User: What is the target, and where on it does the binder sit?

Model: It is a 4'-phosphopantetheinyl transferase domain-containing protein from Bacillota. The site spans helices, strands and loops, with both aromatic and charged side chains. All structures and binding changes here are computed, not measured.

User: The binder is a nanobody, numbered sequentially along its chain rather than by an antibody scheme.

Target: MKLYTINTEPLRILDIFETRIKELPEVRATKARGYRLAKDRALSLGAGLLLNQALRESGIDPVTAEFDATEGKKPRLTKHPDFHFSISHSEAFAILGVGDAPVGVDIEKISPVPLDIARQYFFKGEYTYLMALPEAQRTLGFYRLWTLKESFMKAVGLGFQLPLNQFEIIMTAPIQVKQQVNRHDYAFTEYQTLPDYCISSCEQL

Starting binder: QVQLVESGGGLVQAGGSLRLSCAASGFTFVFAKMYWYRQAPGKEREWVAAIGAIDPTAEYADSVKGRFTISRDNAKNTVYLQMNSLKPEDTAVYYCYVYRDTDYWGQGTQVTVSA

Backbone model:
């Protein structure tokens, strides 16, 4: 699995946005223009630029690439079934994960969070893990769990439809998942390349 | 299945108020950033407001700042748009929206503001 990252802040400048959006296929360009906030447009454009880069590096022409973006389903390439990808963005950054098997990635800007959310929505063992951490580490622990869980949900391909309490991230070295959603095994990676963010990936083995 | 169901639209005189609701189901609402969009007759769909997930910071289009308020009730899986000081140019179909690997749109609710 390969991770791509882009800082989208320069893309908030209109002249830069209008120049770079011409690199995208019309479908992606239309999506990016549909966001009115400069921040959201820049994130959408950034994700499209990462996808173009990854397609070129895999020998696939981004201009002629055909996507199945049926509502309620994870986007995929119709002519390249072995090109698996996952997109995430948060604040200033967009990321893309690419692999030969299903992948999921997630990026979240670390910010204050009421930990009661973990008690209500995470698996019980995950909440127990959080509360066992020193208080100063609990917000980071929450975002680590959150990004790991999101990366798994995306790798499975059920996204929003998979309840967070139906599987458990086991915070060991290596990170593991306990789940009964399917018969596949999964590997996780955490990235510390951006100190104000949590970044996680999940790939099907 | 993800479902977004808007309600609360109607006919109101200029200067009046309406409160729109969007009931969400089929996903873990508390972790989703939620949006309101609108589409006037003959115009492209435009963003109105957004509210963050875990950090529920509200954001607004310039045309509605100070008049509209977005809020969420995570216990009811519902996002709201309180619309005050309505103007005829606010006349549109209002849509609830969420994105995750793909777009999800509600069916829309009509708001009509008479002069």

Binder T28, in CDR1, touches target Y121 and L164. R100, in CDR3, forms a salt bridge with target E150 and touches F160 and the like-charged K154. Explain what T28N+R100Y does to binding.

Model: It is predicted to enhance binding, and becomes the running best. N28 hydrogen-bonds to the backbone of target F160 and L162. Y100 hydrogen-bonds to target E150 and lies against K154, G159 and F160. Backbone anchoring and relief of charge repulsion may both help, but their shares are unknown.

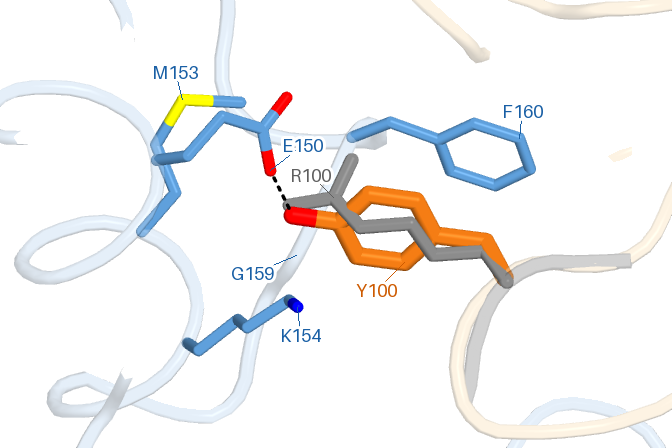
R100Y near target E150, K154 and F160, with the old side chain gray, the new one orange and target residues blue. Here and below, any dashes link polar atoms that lie close in one sampled model; a bond that most other predictions lack is treated as absent in the text.

User: N28 holds that target backbone, and CDR3's D103 pairs with target K31. Is N28S+D103S predicted to bind weaker than the running best, or stronger?

Model: Weaker, most likely. S28 keeps only the backbone-to-backbone bond with target F160, and S103 loses the salt bridge. Serine seems too short to replace either side chain.

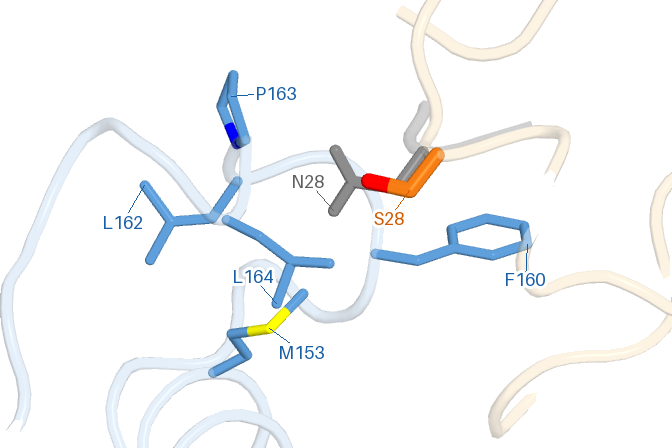
N28S beside target F160, L162 and L164.

User: Take G26P+Y100R+D103E. CDR1's G26 grazes target Q161, Y100 bonds to target E150, and D103 pairs with target K31. If built, would this variant be expected to beat the running best?

Model: Probably not; it would fall far short. P26 has no lasting contact, and E103 loses the salt bridge despite keeping its charge. R100 pairs with target E150 but no longer rests against K154 and G159, so a charge pair may be a poor trade for the ring's fit.

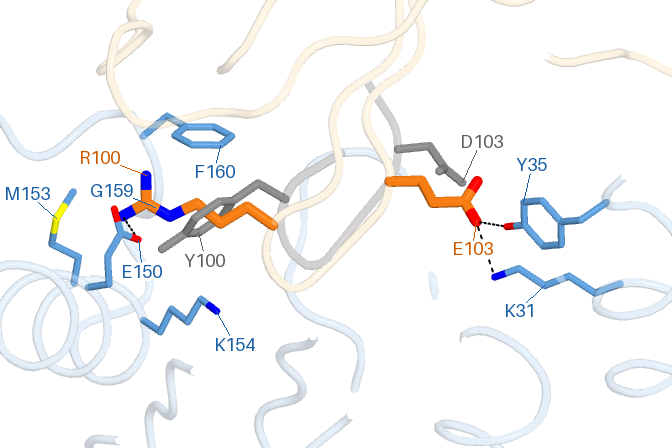
Y100R and D103E with target K31, E150, K154 and F160.

User: CDR2's E59 brushes target L37, while Y100 spans target E150, K154, G159 and F160. Should I expect E59D+Y100L to boost binding?

Model: No, expect a large decline. D59 makes no stable contact. L100 keeps only target F160, and N28 loses its bonds to that residue. Leucine offers neither a broad ring nor a hydrogen-bond donor, which may explain much of the drop.

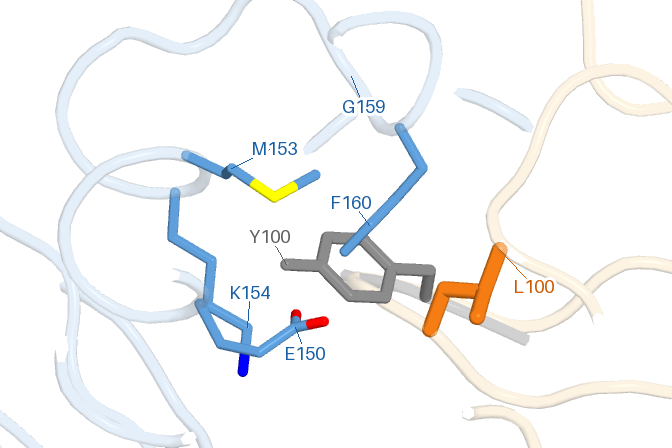
Y100L near target E150, K154 and F160.

User: Next is T57S+Y100R+T102S. CDR2's T57 has no lasting contact, Y100 has those same partners, and CDR3's T102 touches target G72. Is predicted binding better afterwards, or not?

Model: It is predicted to be worse. S57 stays clear of the target, and S102 only skims the loop around target G72. R100 pairs with target E150 but brings positive charge near K154, and N28 again loses its bonds to target F160, either of which could hurt.

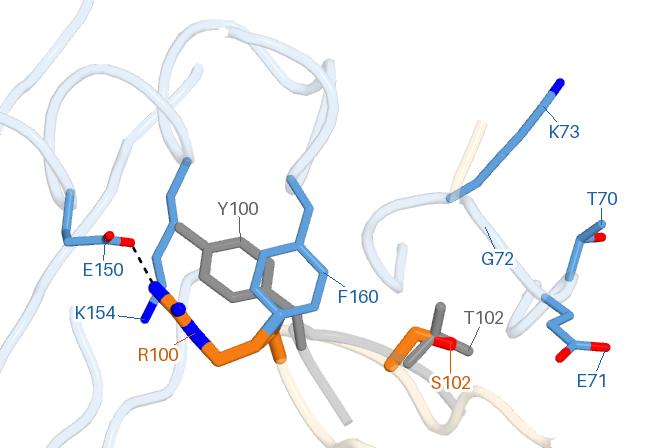
Y100R and T102S with target G72, E150, K154 and F160.

User: CDR1's F27 leans on target F160, CDR2's D55 has no stable partner, and CDR3's D101 touches target K74. Would you expect F27Y+D55N+D101E to destabilise the complex?

Model: No, the complex is likely stabilised, and this becomes the running best. Y27 keeps its contact, N55 hydrogen-bonds to target S111 and the backbone of P112, and E101 reaches target K154 as well as K74. A longer acidic side chain plausibly suits those lysines, though no mutation can be credited alone.

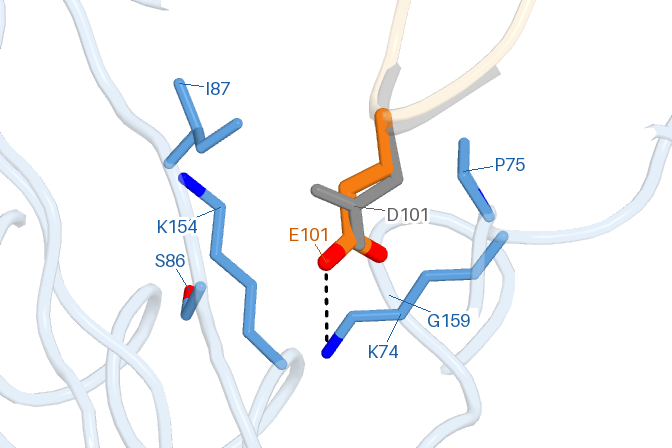
D101E near target K74 and K154.

User: N28 bonds to the backbone of target F160 and L162, and Y100 to target E150. Explain what N28R+Y100W does to binding.

Model: It is predicted to impair binding severely. W100 keeps tyrosine's contacts and adds target M153. R28 pairs with target E150 but gives up the backbone bonds, while binder Y27 and A32 come off target F160. The disturbed CDR1 is a plausible cause, though tryptophan's bulk may contribute.

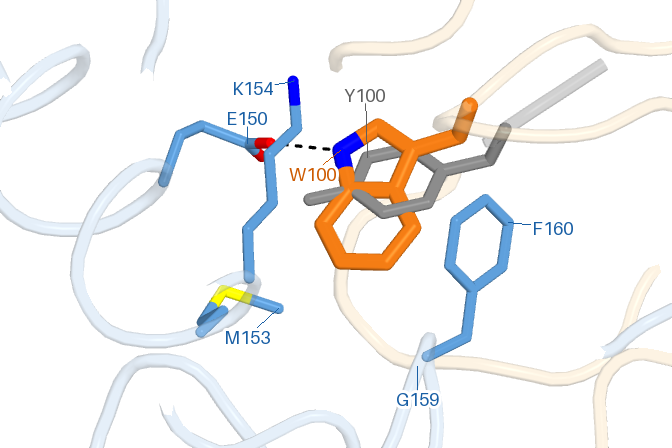
Y100W near target E150, M153, K154 and F160.

User: Neither P56 nor T57, both in CDR2, keeps contact with the target. Would P56G+T57S be expected to bind weaker or stronger?

Model: Stronger, most likely, making it the running best. Neither new residue touches the target, but binder F31 gains contact with target F142, and I54 with target P114, while N55 loses its bond to target P112. A more flexible loop may let those hydrophobic side chains settle better.

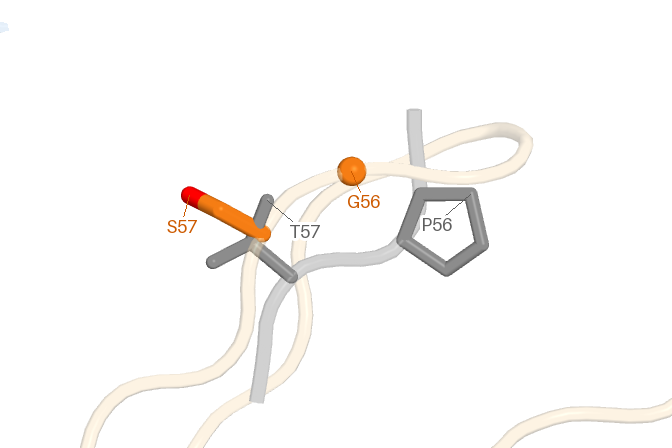
P56G and T57S, with no target residue close enough to be drawn.

User: Consider N28H+I54F+E59Q. N28 holds the target backbone, CDR2's I54 nestles among target V113, P114, I117, F142 and W146, and E59 grazes target L37. Is this predicted to beat the running best?

Model: Probably not; it would fall short. H28 still bonds to target F160 and L162 but loses the backbone-to-backbone link. F54 loses target P114 and W146, suggesting that a ring fits this hydrophobic patch less well. Q59 has no lasting partner.

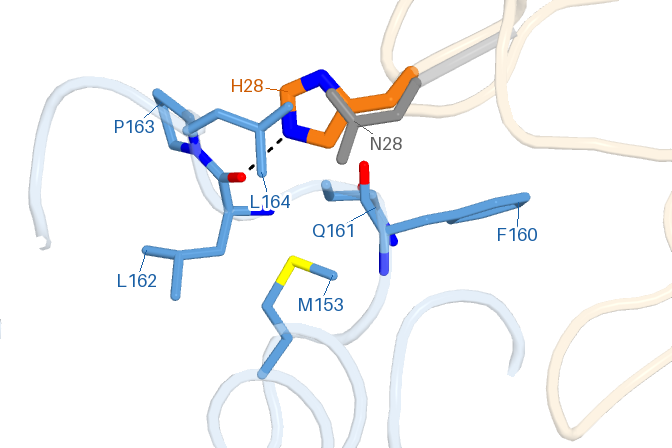
N28H beside target F160, L162, P163 and L164.

User: I54 fills that patch. In CDR3, Y99 skims target K31, Y35 and H89, and Y104 touches target G72 and F160. Should I expect I54L+Y99H+Y104N to boost binding?

Model: No, expect a steep decline. L54 loses target P114, H99 merely grazes target H89, and N104 leaves target F160, as do N28's hydrogen bonds. A looser hold around that target ring is a likely contributor.

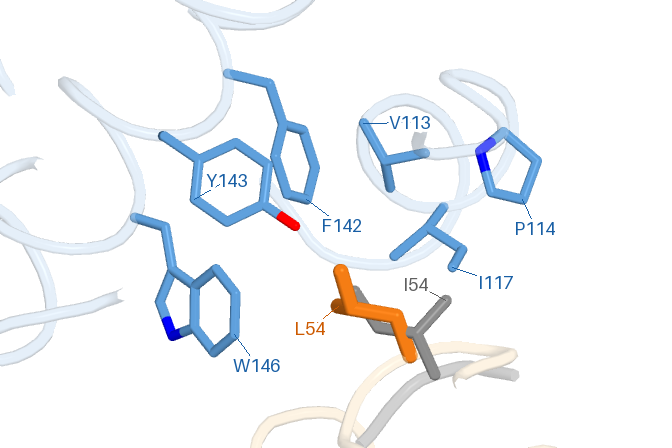
I54L among target V113, P114, I117, F142 and W146.

User: Y27 and Y104 both rest against target F160, and Y104 also meets target G72. Is modelled binding better after Y27W+Y104F, or not?

Model: The prediction is worse. Both new rings keep the same partners, so the contacts do not explain the loss.

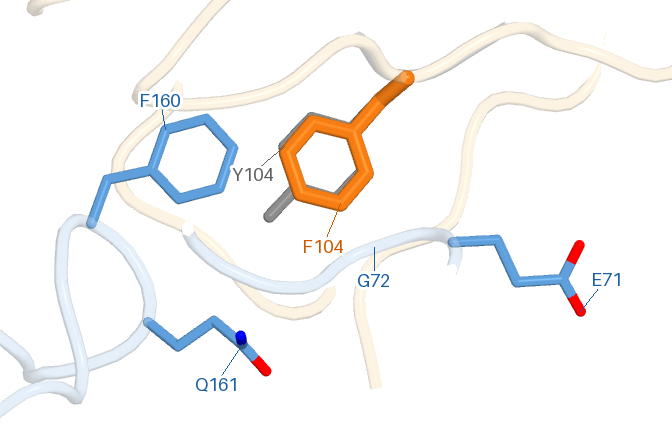
Y104F near target G72 and F160.

User: Y99 lightly touches target K31, Y35 and H89, and Y100 spans target E150, K154, G159 and F160. Would you expect Y99F+Y100R to destabilise the complex?

Model: Yes, it is likely destabilised, and greatly. F99 settles against target K31, and binder K33 pairs with target D40, but R100 keeps only a salt bridge to target E150. Again, charge pairs seem not to compensate for losing the ring.

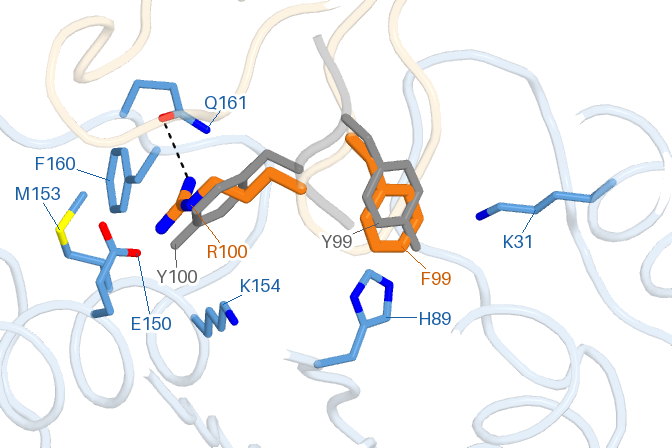
Y100R and Y99F with target K31, H89, E150 and F160.

User: I54 sits in its hydrophobic patch, and CDR3's V98 touches target F160. Explain what I54T+V98I does to binding.

Model: It is predicted to impair binding sharply. The smaller, polar T54 loses target P114 and F142, and I98 only brushes target F160 despite being larger. Both positions appear sensitive to shape.

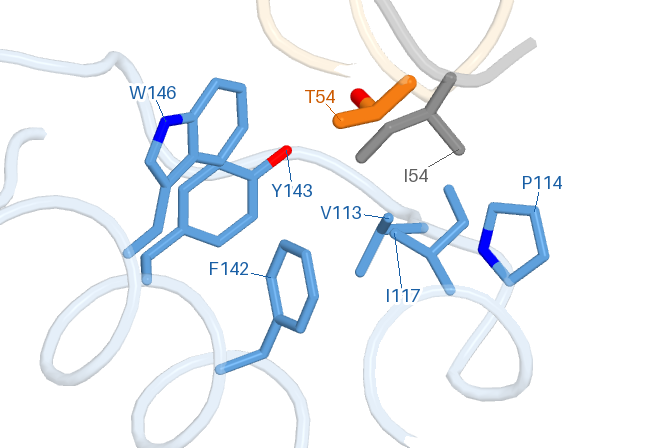
I54T among target V113, P114, I117, F142 and W146.

User: G26 grazes target Q161, and Y27 leans on target F160. Is G26D+Y27I predicted to bind weaker or stronger?

Model: Weaker, most likely. D26 makes only glancing contacts. I27 still touches target F160, but binder V2 and Y104 no longer do, suggesting that the cluster around that ring has shifted.

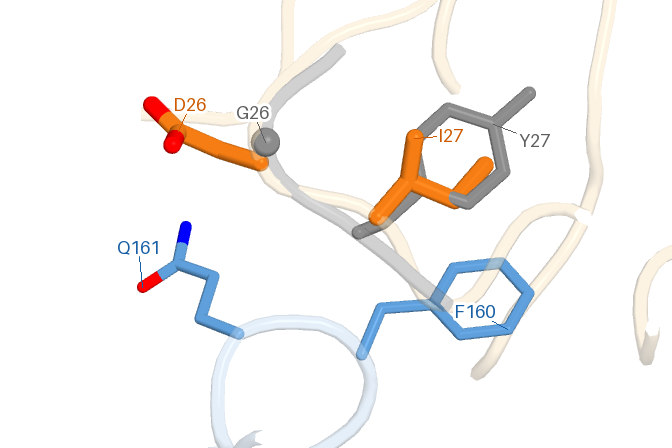
Y27I and G26D beside target F160 and Q161.

User: V98 and Y104 both touch target F160, with Y104 also against target G72. If built, would V98M+Y104T be expected to beat the running best?

Model: Probably not; it would fall short. M98 keeps its contact, but T104 only skims target E71. Binder Y27 gains a backbone bond to target F160 while N28 loses its own. Removing the ring at 104 may let the target loop sit differently.

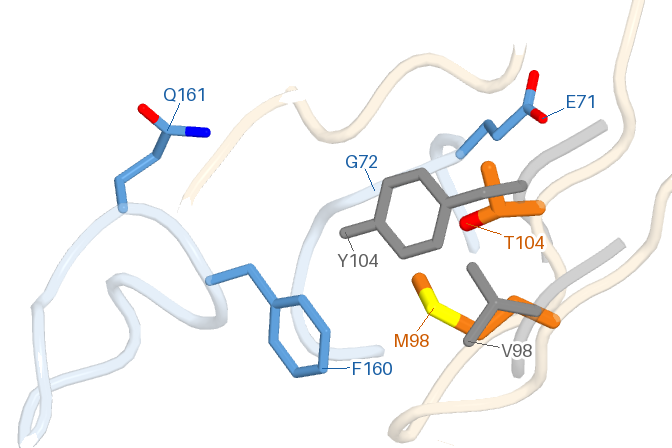
Y104T and V98M near target E71, G72 and F160.

User: G26 lightly touches target Q161, and CDR3's Y97 lightly touches target Y35. Should I expect G26E+Y97K to boost binding?

Model: No, expect a decline. K97 still grazes target Y35. E26 now lies against target F160, which binder Y27 and Y104 leave, with Y27 turning to target Q120 and Y121. Glutamate may be displacing better partners for that ring.

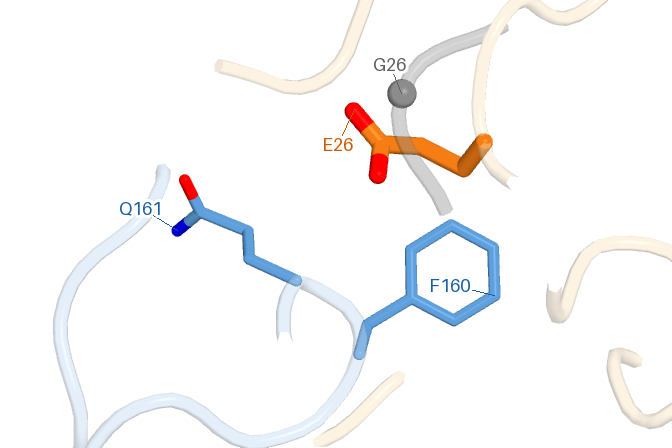
G26E beside target F160 and Q161.

User: CDR1's K33 sits near the like-charged target K39, and Y97 brushes target Y35. Is computed binding better after K33A+Y97F, or not?

Model: It is predicted to be far worse. Neither new residue keeps a target contact. The apparent repulsion disappears, so the contacts hardly explain a loss this large.

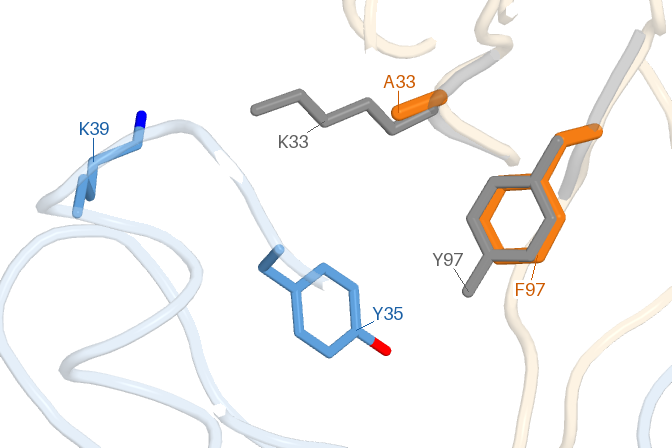
Y97F and K33A near target Y35 and K39.

User: Which design is best overall?

Model: The one carrying F27Y+T28N+D55N+P56G+T57S+R100Y+D101E. It is predicted to bind far better than the start, with a confidently modelled interface.

Final binder: QVQLVESGGGLVQAGGSLRLSCAASGYNFVFAKMYWYRQAPGKEREWVAAIGAINGSAEYADSVKGRFTISRDNAKNTVYLQMNSLKPEDTAVYYCYVYYETDYWGQGTQVTVSA

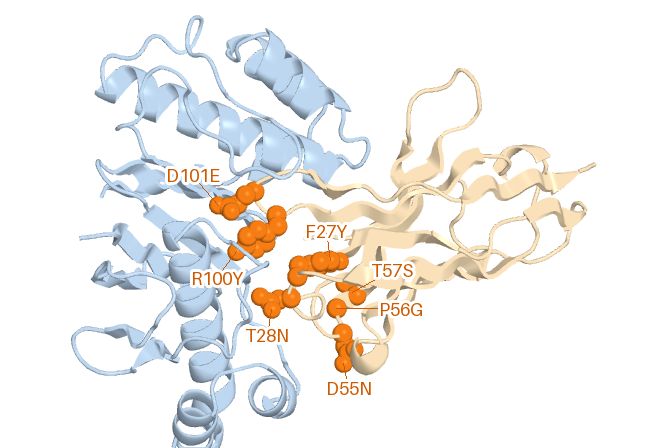
The final complex, target pale blue and binder pale orange, with side chains that differ from the start as orange spheres.

User: What does this target want from a binder?

Model: The predictions favor surrounding target F160 with binder V2, Y27, A32, V98, Y100 and Y104, while asparagine at 28 hydrogen-bonds to that loop's backbone. At 100 they favor tyrosine, which combines a broad ring with a hydrogen bond to target E150. Binder F31, never varied, and isoleucine at 54 cover the hydrophobic patch around target I117, F142 and W146. Glutamate at 101 near the target's lysines, asparagine at 55 and small residues at 56 and 57 also feature in the favored design.

They disfavor variants that replace N28, I54 or Y100, shrink Y104, substitute G26, or remove K33 and Y97 together. Because the mutations came in groups, these are tendencies rather than isolated effects, but close fit and backbone hydrogen bonds appear to matter more here than added salt bridges.